The target is pyruvate carboxylase subunit B, perhaps a single domain of it, and the binder is a nanobody; both chains are numbered sequentially as shown.

Target: MTKENGNEIAVKSTMPGIIIKIMVKVGEKVNEGDVTAILESMKMENDVKSPISGKVTRIFVKEDDTVNLDDILMIIKS

Starting nanobody: EVQLVESGGGLVQAGGSLRLSCVASGITVSTSALAWYRQPPGNERDWVATIQKDKAHYADSVKGRFTVSRDNAKNTLYLQMNSLEPEDTATYYCWDYDNLIWGQGTLVTVSS

Every structure and every binding outcome described here is computed, and none has been measured in the laboratory.

The first mutant carries the substitution Q52W in CDR2 of the starting design, which serves as its parent. Gln52 uses its side chain to hydrogen-bond to the target's backbone at Asp70 and Ile72, and it also rests against Ile72. With tryptophan in its place, computed binding goes down, and the parent is kept. Trp52 lies against the target's Asp70, Asp71 and Ile72, so it touches more residues but makes neither hydrogen bond. A likely reason is that a bulky, mostly nonpolar ring is a poor exchange for a polar side chain beside two aspartates and exposed backbone.

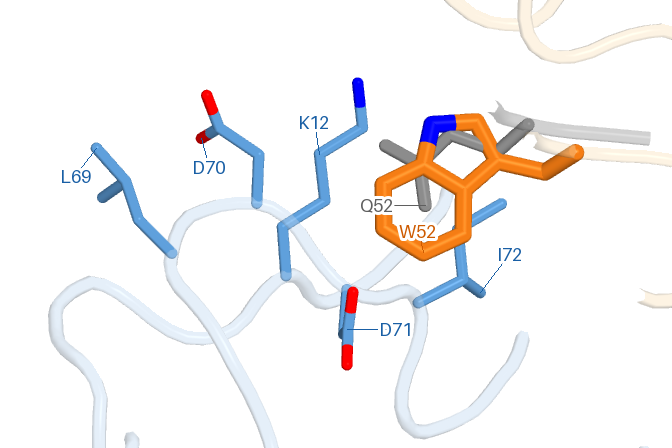
Q52W, with the old side chain in gray, the new one in orange and the target's Lys12, Leu69, Asp70, Asp71 and Ile72 in blue. The close-ups each come from a single predicted structure, whose polar contacts are dashed; the text follows the consensus of the predictions, so the two can differ.

K55T changes another CDR2 residue of the same parent. Lys55 lies along the target's Asp71 and forms a salt bridge with it. The predicted effect is neutral, and the parent stays. Thr55 has no steady contact with the target at all. Since losing a charge pair costs nothing visible in the prediction, this salt bridge probably contributes little, perhaps because it sits in a solvent-exposed place.

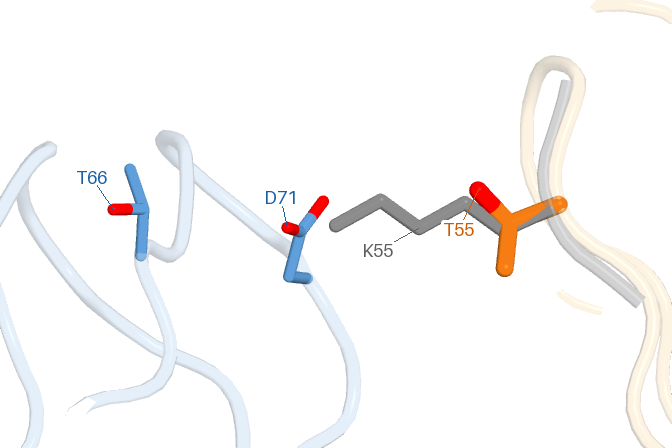
K55T, shown with the target's Thr66 and Asp71.

Y97H falls in CDR3, again on the starting design. Tyr97 nestles among the target's Glu8, Ala10, Ile72 and Ile75. The modelled interface deteriorates, and the mutant is set aside. His97 still touches Glu8, Ala10 and Ile75, and its side chain gains a hydrogen bond to the backbone of Glu8, but it loses Ile72. Elsewhere, the binder's Ala33 now touches Ile72, while Glu44 loses its salt bridge with the target's Lys77 and Lys55 its contact along Asp71. The smaller, more polar ring of histidine probably suits this largely nonpolar patch less well than tyrosine does.

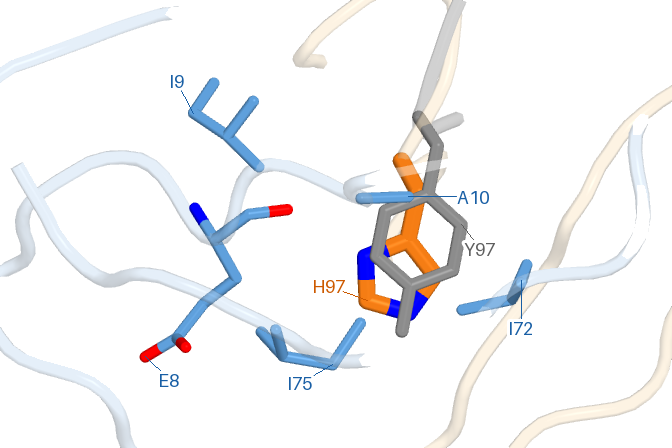
Y97H, shown with the target's Glu8, Ile9, Ala10, Ile72 and Ile75.

Y97W puts a larger aromatic residue at the same position, where the parent's Tyr97 has the contacts just described. This mutant comes out far behind in the prediction, and the parent remains. Trp97 keeps all four of tyrosine's neighbors and adds the target's Ile9, yet the whole binder shifts. Trp95 loses its contact with Asn7 and its hydrogen bond to the backbone of Glu8, and Lys55 no longer lies against Asp71. The extra bulk is probably accommodated only by moving the binder, at the expense of contacts elsewhere.

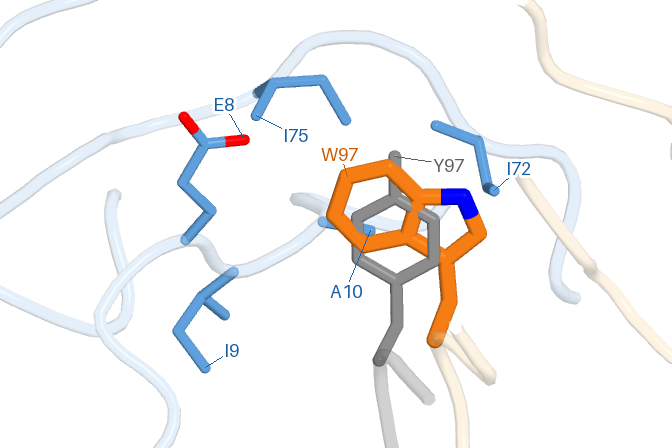
Y97W, shown with the target's Glu8, Ile9, Ala10, Ile72 and Ile75.

T50A trims a CDR2 side chain whose only contact is with the target's Phe60. Computed binding stays about level, so the starting design is still the parent. Ala50 has no steady contact with the target, and Gln52 loses its hydrogen bond to the backbone of Ile72, while Tyr97 now also touches Ile9. The small contact made by Thr50 seems to matter little by itself.

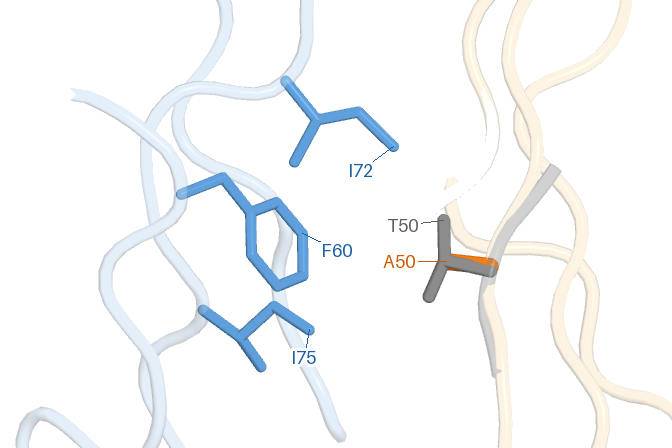
T50A, shown with the target's Phe60, Ile72 and Ile75.

T50F goes the other way, placing a large aromatic ring where Thr50 meets Phe60. The mutant is expected to bind less well than its parent, which is retained. Phe50 touches both Phe60 and Ile72 of the target, but Gln52 loses its hydrogen bond to the backbone of Asp70, and Lys55 its contact along Asp71. The added bulk may crowd the neighboring CDR2 side chains, so that what it gains locally is lost beside it.

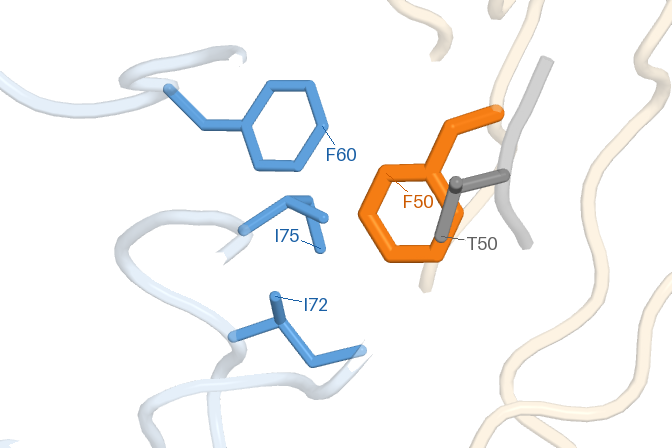
T50F, shown with the target's Phe60, Ile72 and Ile75.

H57W is also in CDR2. The parent's His57 sits against the target's Phe60 and touches nothing else. Here computed binding goes up, and H57W becomes the new parent. Trp57 still meets only Phe60, and Lys55 gives up its contact along Asp71. The list of contacts is therefore no longer than before; the plausible gain is in quality, since tryptophan offers a broader aromatic surface to a phenylalanine.

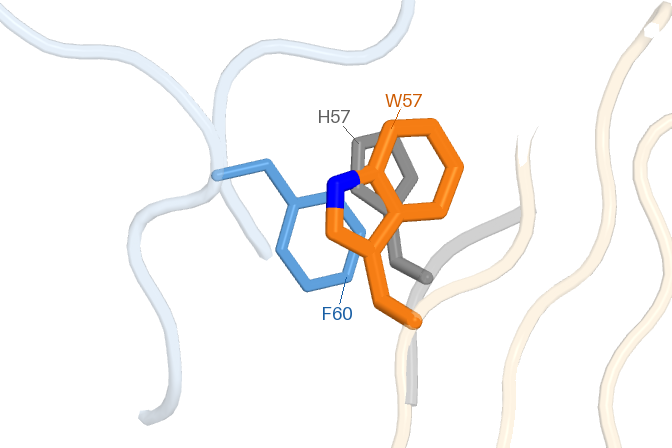
H57W, shown with the target's Phe60.

A33Y, in CDR1, is built on the parent carrying Trp57. Ala33 makes a small contact with the target's Ile72. The predicted effect is negative, and the substitution is not carried forward. Tyr33 touches Lys12, Asp70 and Ile72, and its side chain hydrogen-bonds to the backbone of Asp70. These contacts look like an improvement and do not explain the loss; a cost of fitting a large side chain in place of a tiny one is possible, but the model does not show it.

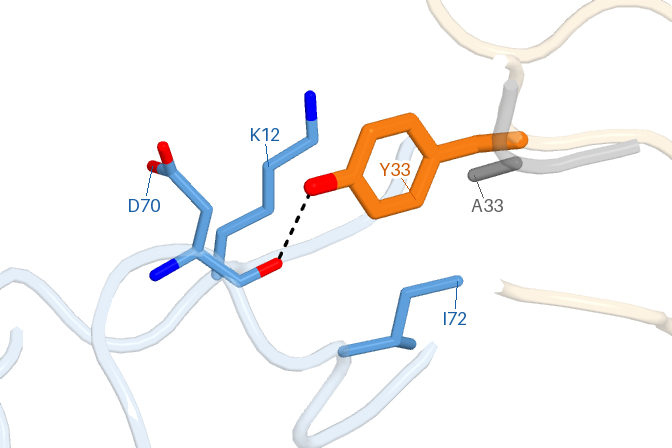
A33Y, shown with the target's Lys12, Asp70 and Ile72.

A33T makes a more modest change at the same place, where alanine touches only Ile72. The mutant and its parent are predicted to be about equal, and the parent stands. Thr33 leaves Ile72 for the target's Lys12, which it touches and hydrogen-bonds, while Trp57 reaches Ile72 instead. The small polar gain and the lost nonpolar contact may simply offset each other.

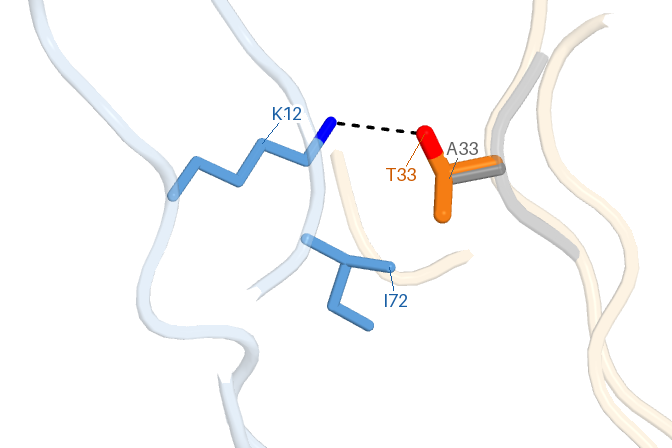
A33T, shown with the target's Lys12 and Ile72.

The next mutant combines Q52D in CDR2 with W95Y in CDR3. In the parent, Gln52 hydrogen-bonds to the backbone of Asp70 and Ile72 and touches Asp71 and Ile72; Trp95 touches Asn7 and Glu8 and hydrogen-bonds to the backbone of Glu8. The pair comes out ahead in the prediction, and both substitutions are carried forward. Asp52 keeps the hydrogen bond and contact at Ile72, despite sitting near the like charge of Asp71. Tyr95 keeps its contact and hydrogen bond at Glu8 but leaves Asn7. Meanwhile, the binder's Arg45 forms a salt bridge with the target's Glu4, and Trp57 gains a hydrogen bond to the backbone of Phe60 and a contact with Ile72. Those gains may account for the improvement, but nothing here separates the two substitutions.

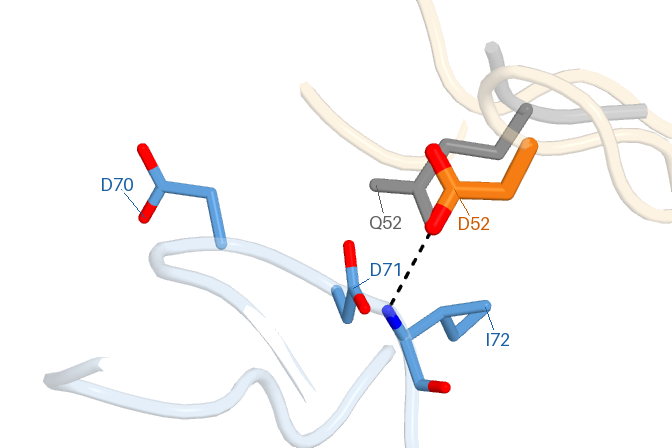
Q52D, from the mutant that also carries W95Y, shown with the target's Asp70, Asp71 and Ile72.

A33D+Y97R joins a CDR1 change to a CDR3 change. In the new parent, Ala33 has only a marginal contact with the target's Lys12, while Tyr97 still sits among Glu8, Ala10, Ile72 and Ile75. Predicted affinity falls sharply, and the parent is kept. The binder settles in a different place: Asp33 pairs with the target's Lys21, and Arg97 forms a salt bridge with Glu28, touches Met23 and Lys25, and hydrogen-bonds to the backbone of Met23, with the like charge of Lys21 close by. Two new charges probably fit the original, largely nonpolar site poorly, though the pair alone cannot say which matters more.

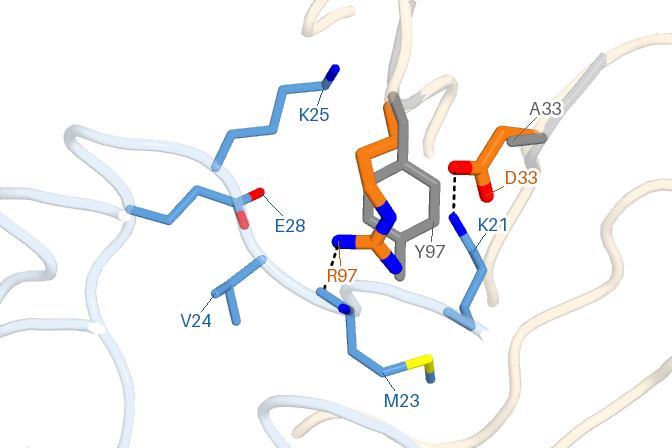
A33D+Y97R, with the old binder laid onto the new pose and the target's Lys21, Met23, Val24, Lys25 and Glu28.

Y97R is then made alone, on the same parent and with the same tyrosine contacts at stake. The modelled interface again deteriorates badly, and the parent does not change. The model finds no reliable placement for this mutant, so there are no new contacts to interpret. Arginine at 97 is thus enough for a large predicted loss without A33D, probably because its charge is unsuited to the nonpolar surroundings of Ala10, Ile72 and Ile75.

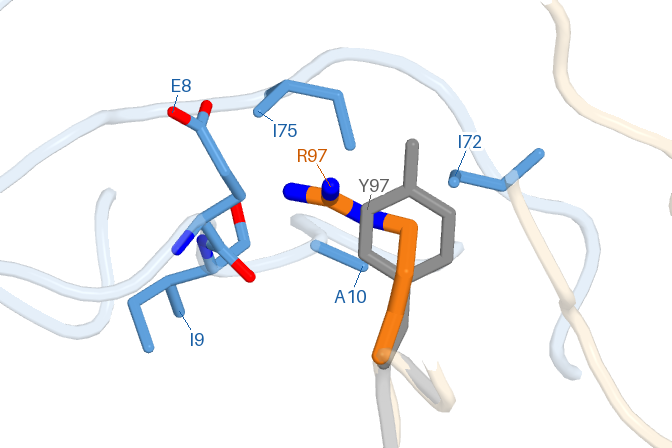
Y97R, laid onto the earlier design's pose, with the target's Glu8, Ile9, Ala10, Ile72 and Ile75.

L100S alters a CDR3 residue that touches the target's Ile9. The predicted outcome is essentially unchanged, and Leu100 is retained. Ser100 turns up against Asn7 instead. A nonpolar contact has been exchanged for one between polar residues, and the two may be worth about the same.

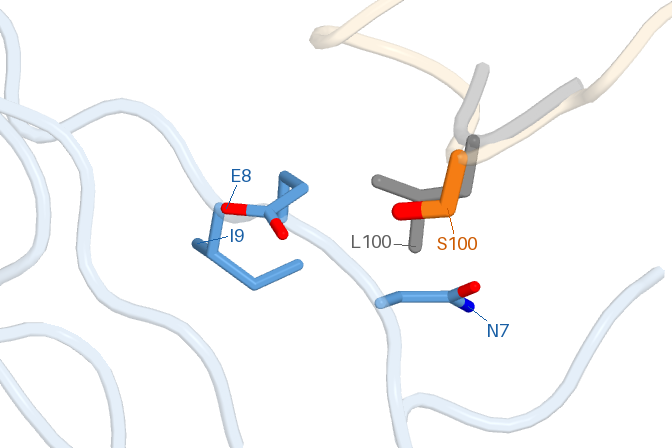
L100S, shown with the target's Asn7, Glu8 and Ile9.

W57M returns to CDR2. The parent's Trp57 touches Phe60 and Ile72 and hydrogen-bonds to the backbone of Phe60. The mutant is expected to have reduced affinity, and it is dropped. Met57 keeps only the contact with Phe60, and the neighboring Thr50 no longer reaches that residue. Methionine is nonpolar but not aromatic, and probably cannot replace either tryptophan's broad ring or its hydrogen bond.

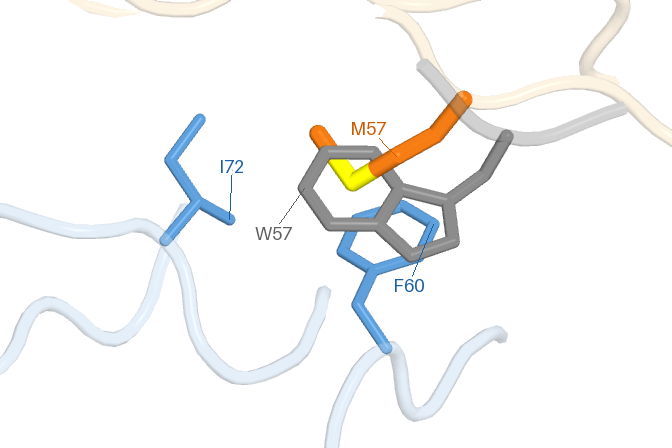
W57M, shown with the target's Phe60 and Ile72.

W57I tests a shorter, branched side chain against the same tryptophan contacts. Computed binding drops by a large margin, and Trp57 stays. Ile57 also touches only Phe60, and the salt bridge between the binder's Arg45 and the target's Glu4 disappears. The smaller, non-aromatic side chain presumably covers too little of this surface.

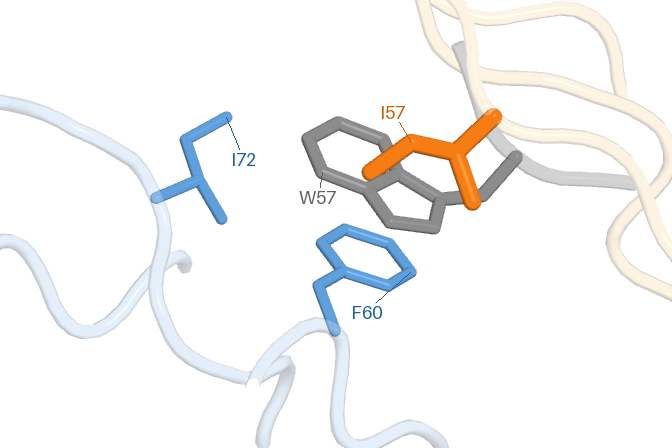
W57I, shown with the target's Phe60 and Ile72.

K53E reverses a charge in CDR2. The parent's Lys53 hydrogen-bonds through its side chain to the backbone of the target's Leu69 and forms a salt bridge with Asp71. The mutant falls behind its parent in the prediction and is not adopted. Glu53 has only a fleeting contact with Asp71, and Trp57 loses its hydrogen bond to the backbone of Phe60. Tyr95, Leu100 and Trp102 all gain contacts with Gly6, evidently without making up the difference. Repulsion between glutamate and Asp71 is the likely reason.

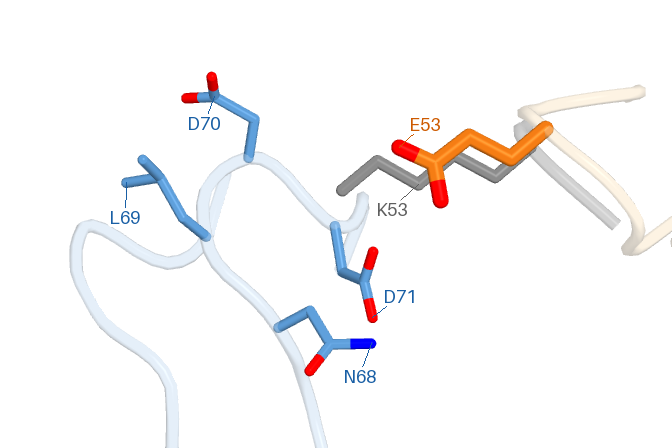
K53E, shown with the target's Asn68, Leu69, Asp70 and Asp71.

Y97S strips the aromatic ring from position 97, where the parent's tyrosine touches Glu8, Ala10, Ile72 and Ile75. The predicted effect is strongly negative, and the parent is unchanged. The model does not settle on a dependable pose, so the new contacts remain unknown. Serine is probably too small and polar to fill the space tyrosine occupies.

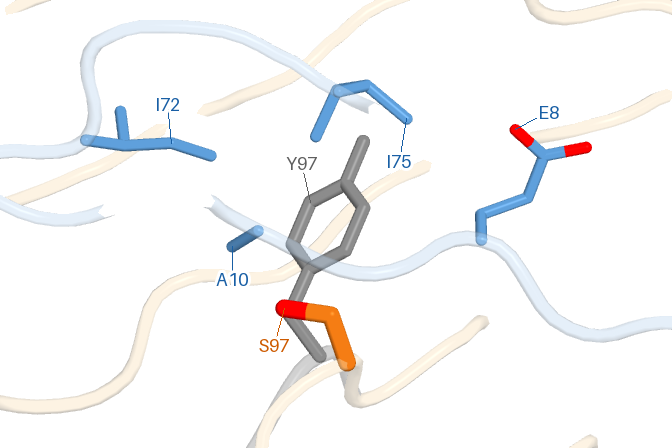
Y97S, laid onto the earlier design's pose, with the target's Glu8, Ala10, Ile72 and Ile75.

D52I+W57Y changes two CDR2 residues together. Asp52 hydrogen-bonds to the backbone of Ile72 and touches that residue, with Asp71's like charge nearby; Trp57 has its contacts with Phe60 and Ile72 and its hydrogen bond to the backbone of Phe60. The double mutant is predicted to be far worse, and neither substitution is kept. Ile52 still touches Ile72, and Tyr57 still touches Phe60, but both hydrogen bonds are gone, the binder shifts, and Arg45 loses its salt bridge with Glu4. The lost polar contacts may well contribute, but the shares of the two substitutions cannot be separated.

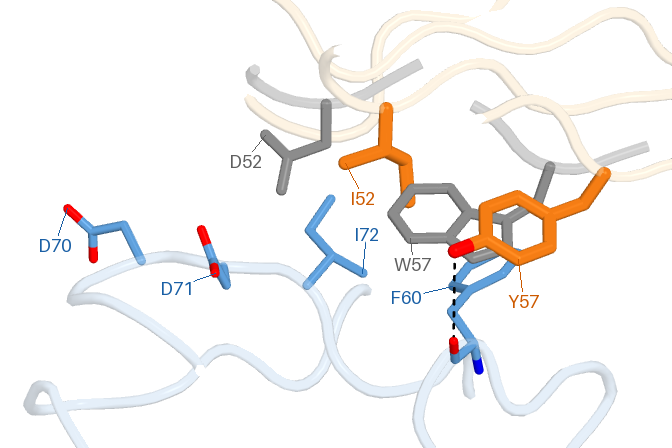
D52I+W57Y, shown with the target's Phe60, Asp70, Asp71 and Ile72.

L100P revisits CDR3, where the parent's Leu100 touches Ile9. This mutant is predicted to bind better and replaces its parent. Pro100 forms a backbone-to-backbone hydrogen bond with the target's Gly6 and rests against it, and Tyr95 touches Gly6 too. At the far edge, the binder's Glu1 contacts Lys3 and forms a salt bridge with it. Serine at 100 is also small but brings no such gain, so these added contacts, rather than reduced size alone, are the likelier source of the improvement.

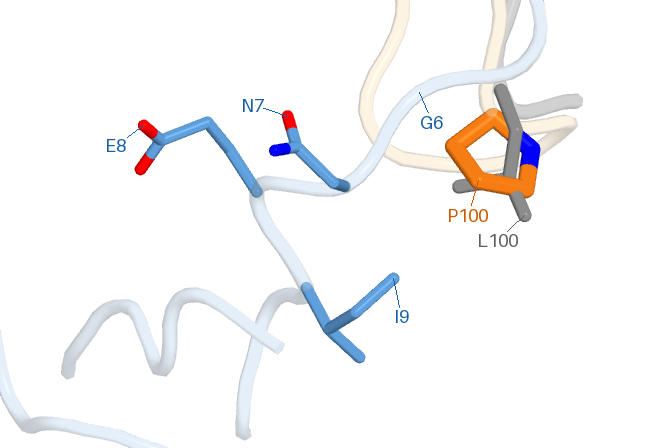
L100P, shown with the target's Gly6, Asn7, Glu8 and Ile9.

The L100P mutant is the overall best. It combines H57W, Q52D, W95Y and L100P, and its predicted binding is far better than that of the starting design.

Best design: EVQLVESGGGLVQAGGSLRLSCVASGITVSTSALAWYRQPPGNERDWVATIDKDKAWYADSVKGRFTVSRDNAKNTLYLQMNSLEPEDTATYYCYDYDNPIWGQGTLVTVSS

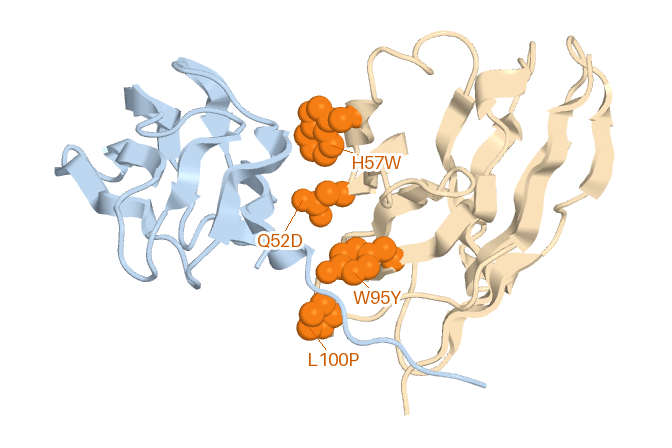
The whole final complex, with the target in pale blue, the binder in pale orange and the side chains that differ from the start as orange spheres.

For this target, the predictions favor an aromatic core flanked by well-placed polar contacts. Position 97 calls for tyrosine, set among Glu8, Ala10, Ile72 and Ile75: histidine is worse, and tryptophan, serine and arginine are far worse. Position 57 favors tryptophan over Phe60; histidine and methionine do less well, isoleucine much less, and tyrosine has been seen only alongside D52I. Position 53 is better with lysine than with glutamate, given Asp71 nearby.

Aspartate at 52 and tyrosine at 95 are favored as a pair, without separate credit, while tryptophan at 52 is unfavorable in the starting design. At position 100, proline is preferred, and leucine and serine are about equal. Position 33 tolerates alanine or threonine but not tyrosine, and position 50 accepts threonine or alanine but not phenylalanine. In the starting design, the charge at position 55 appears dispensable. Asp98, which pairs with the target's Lys12, and Tyr37, which hydrogen-bonds to Glu8, persist in the final interface but have never been varied, so their importance is untested.

What to avoid, then, is added bulk at positions 33, 50 and 52, a charge or a small polar residue at 97, a non-aromatic residue at 57, and a negative charge at 53. A longer list of contacts is not a reliable guide: several mutants gain neighbors and are still predicted to bind less well.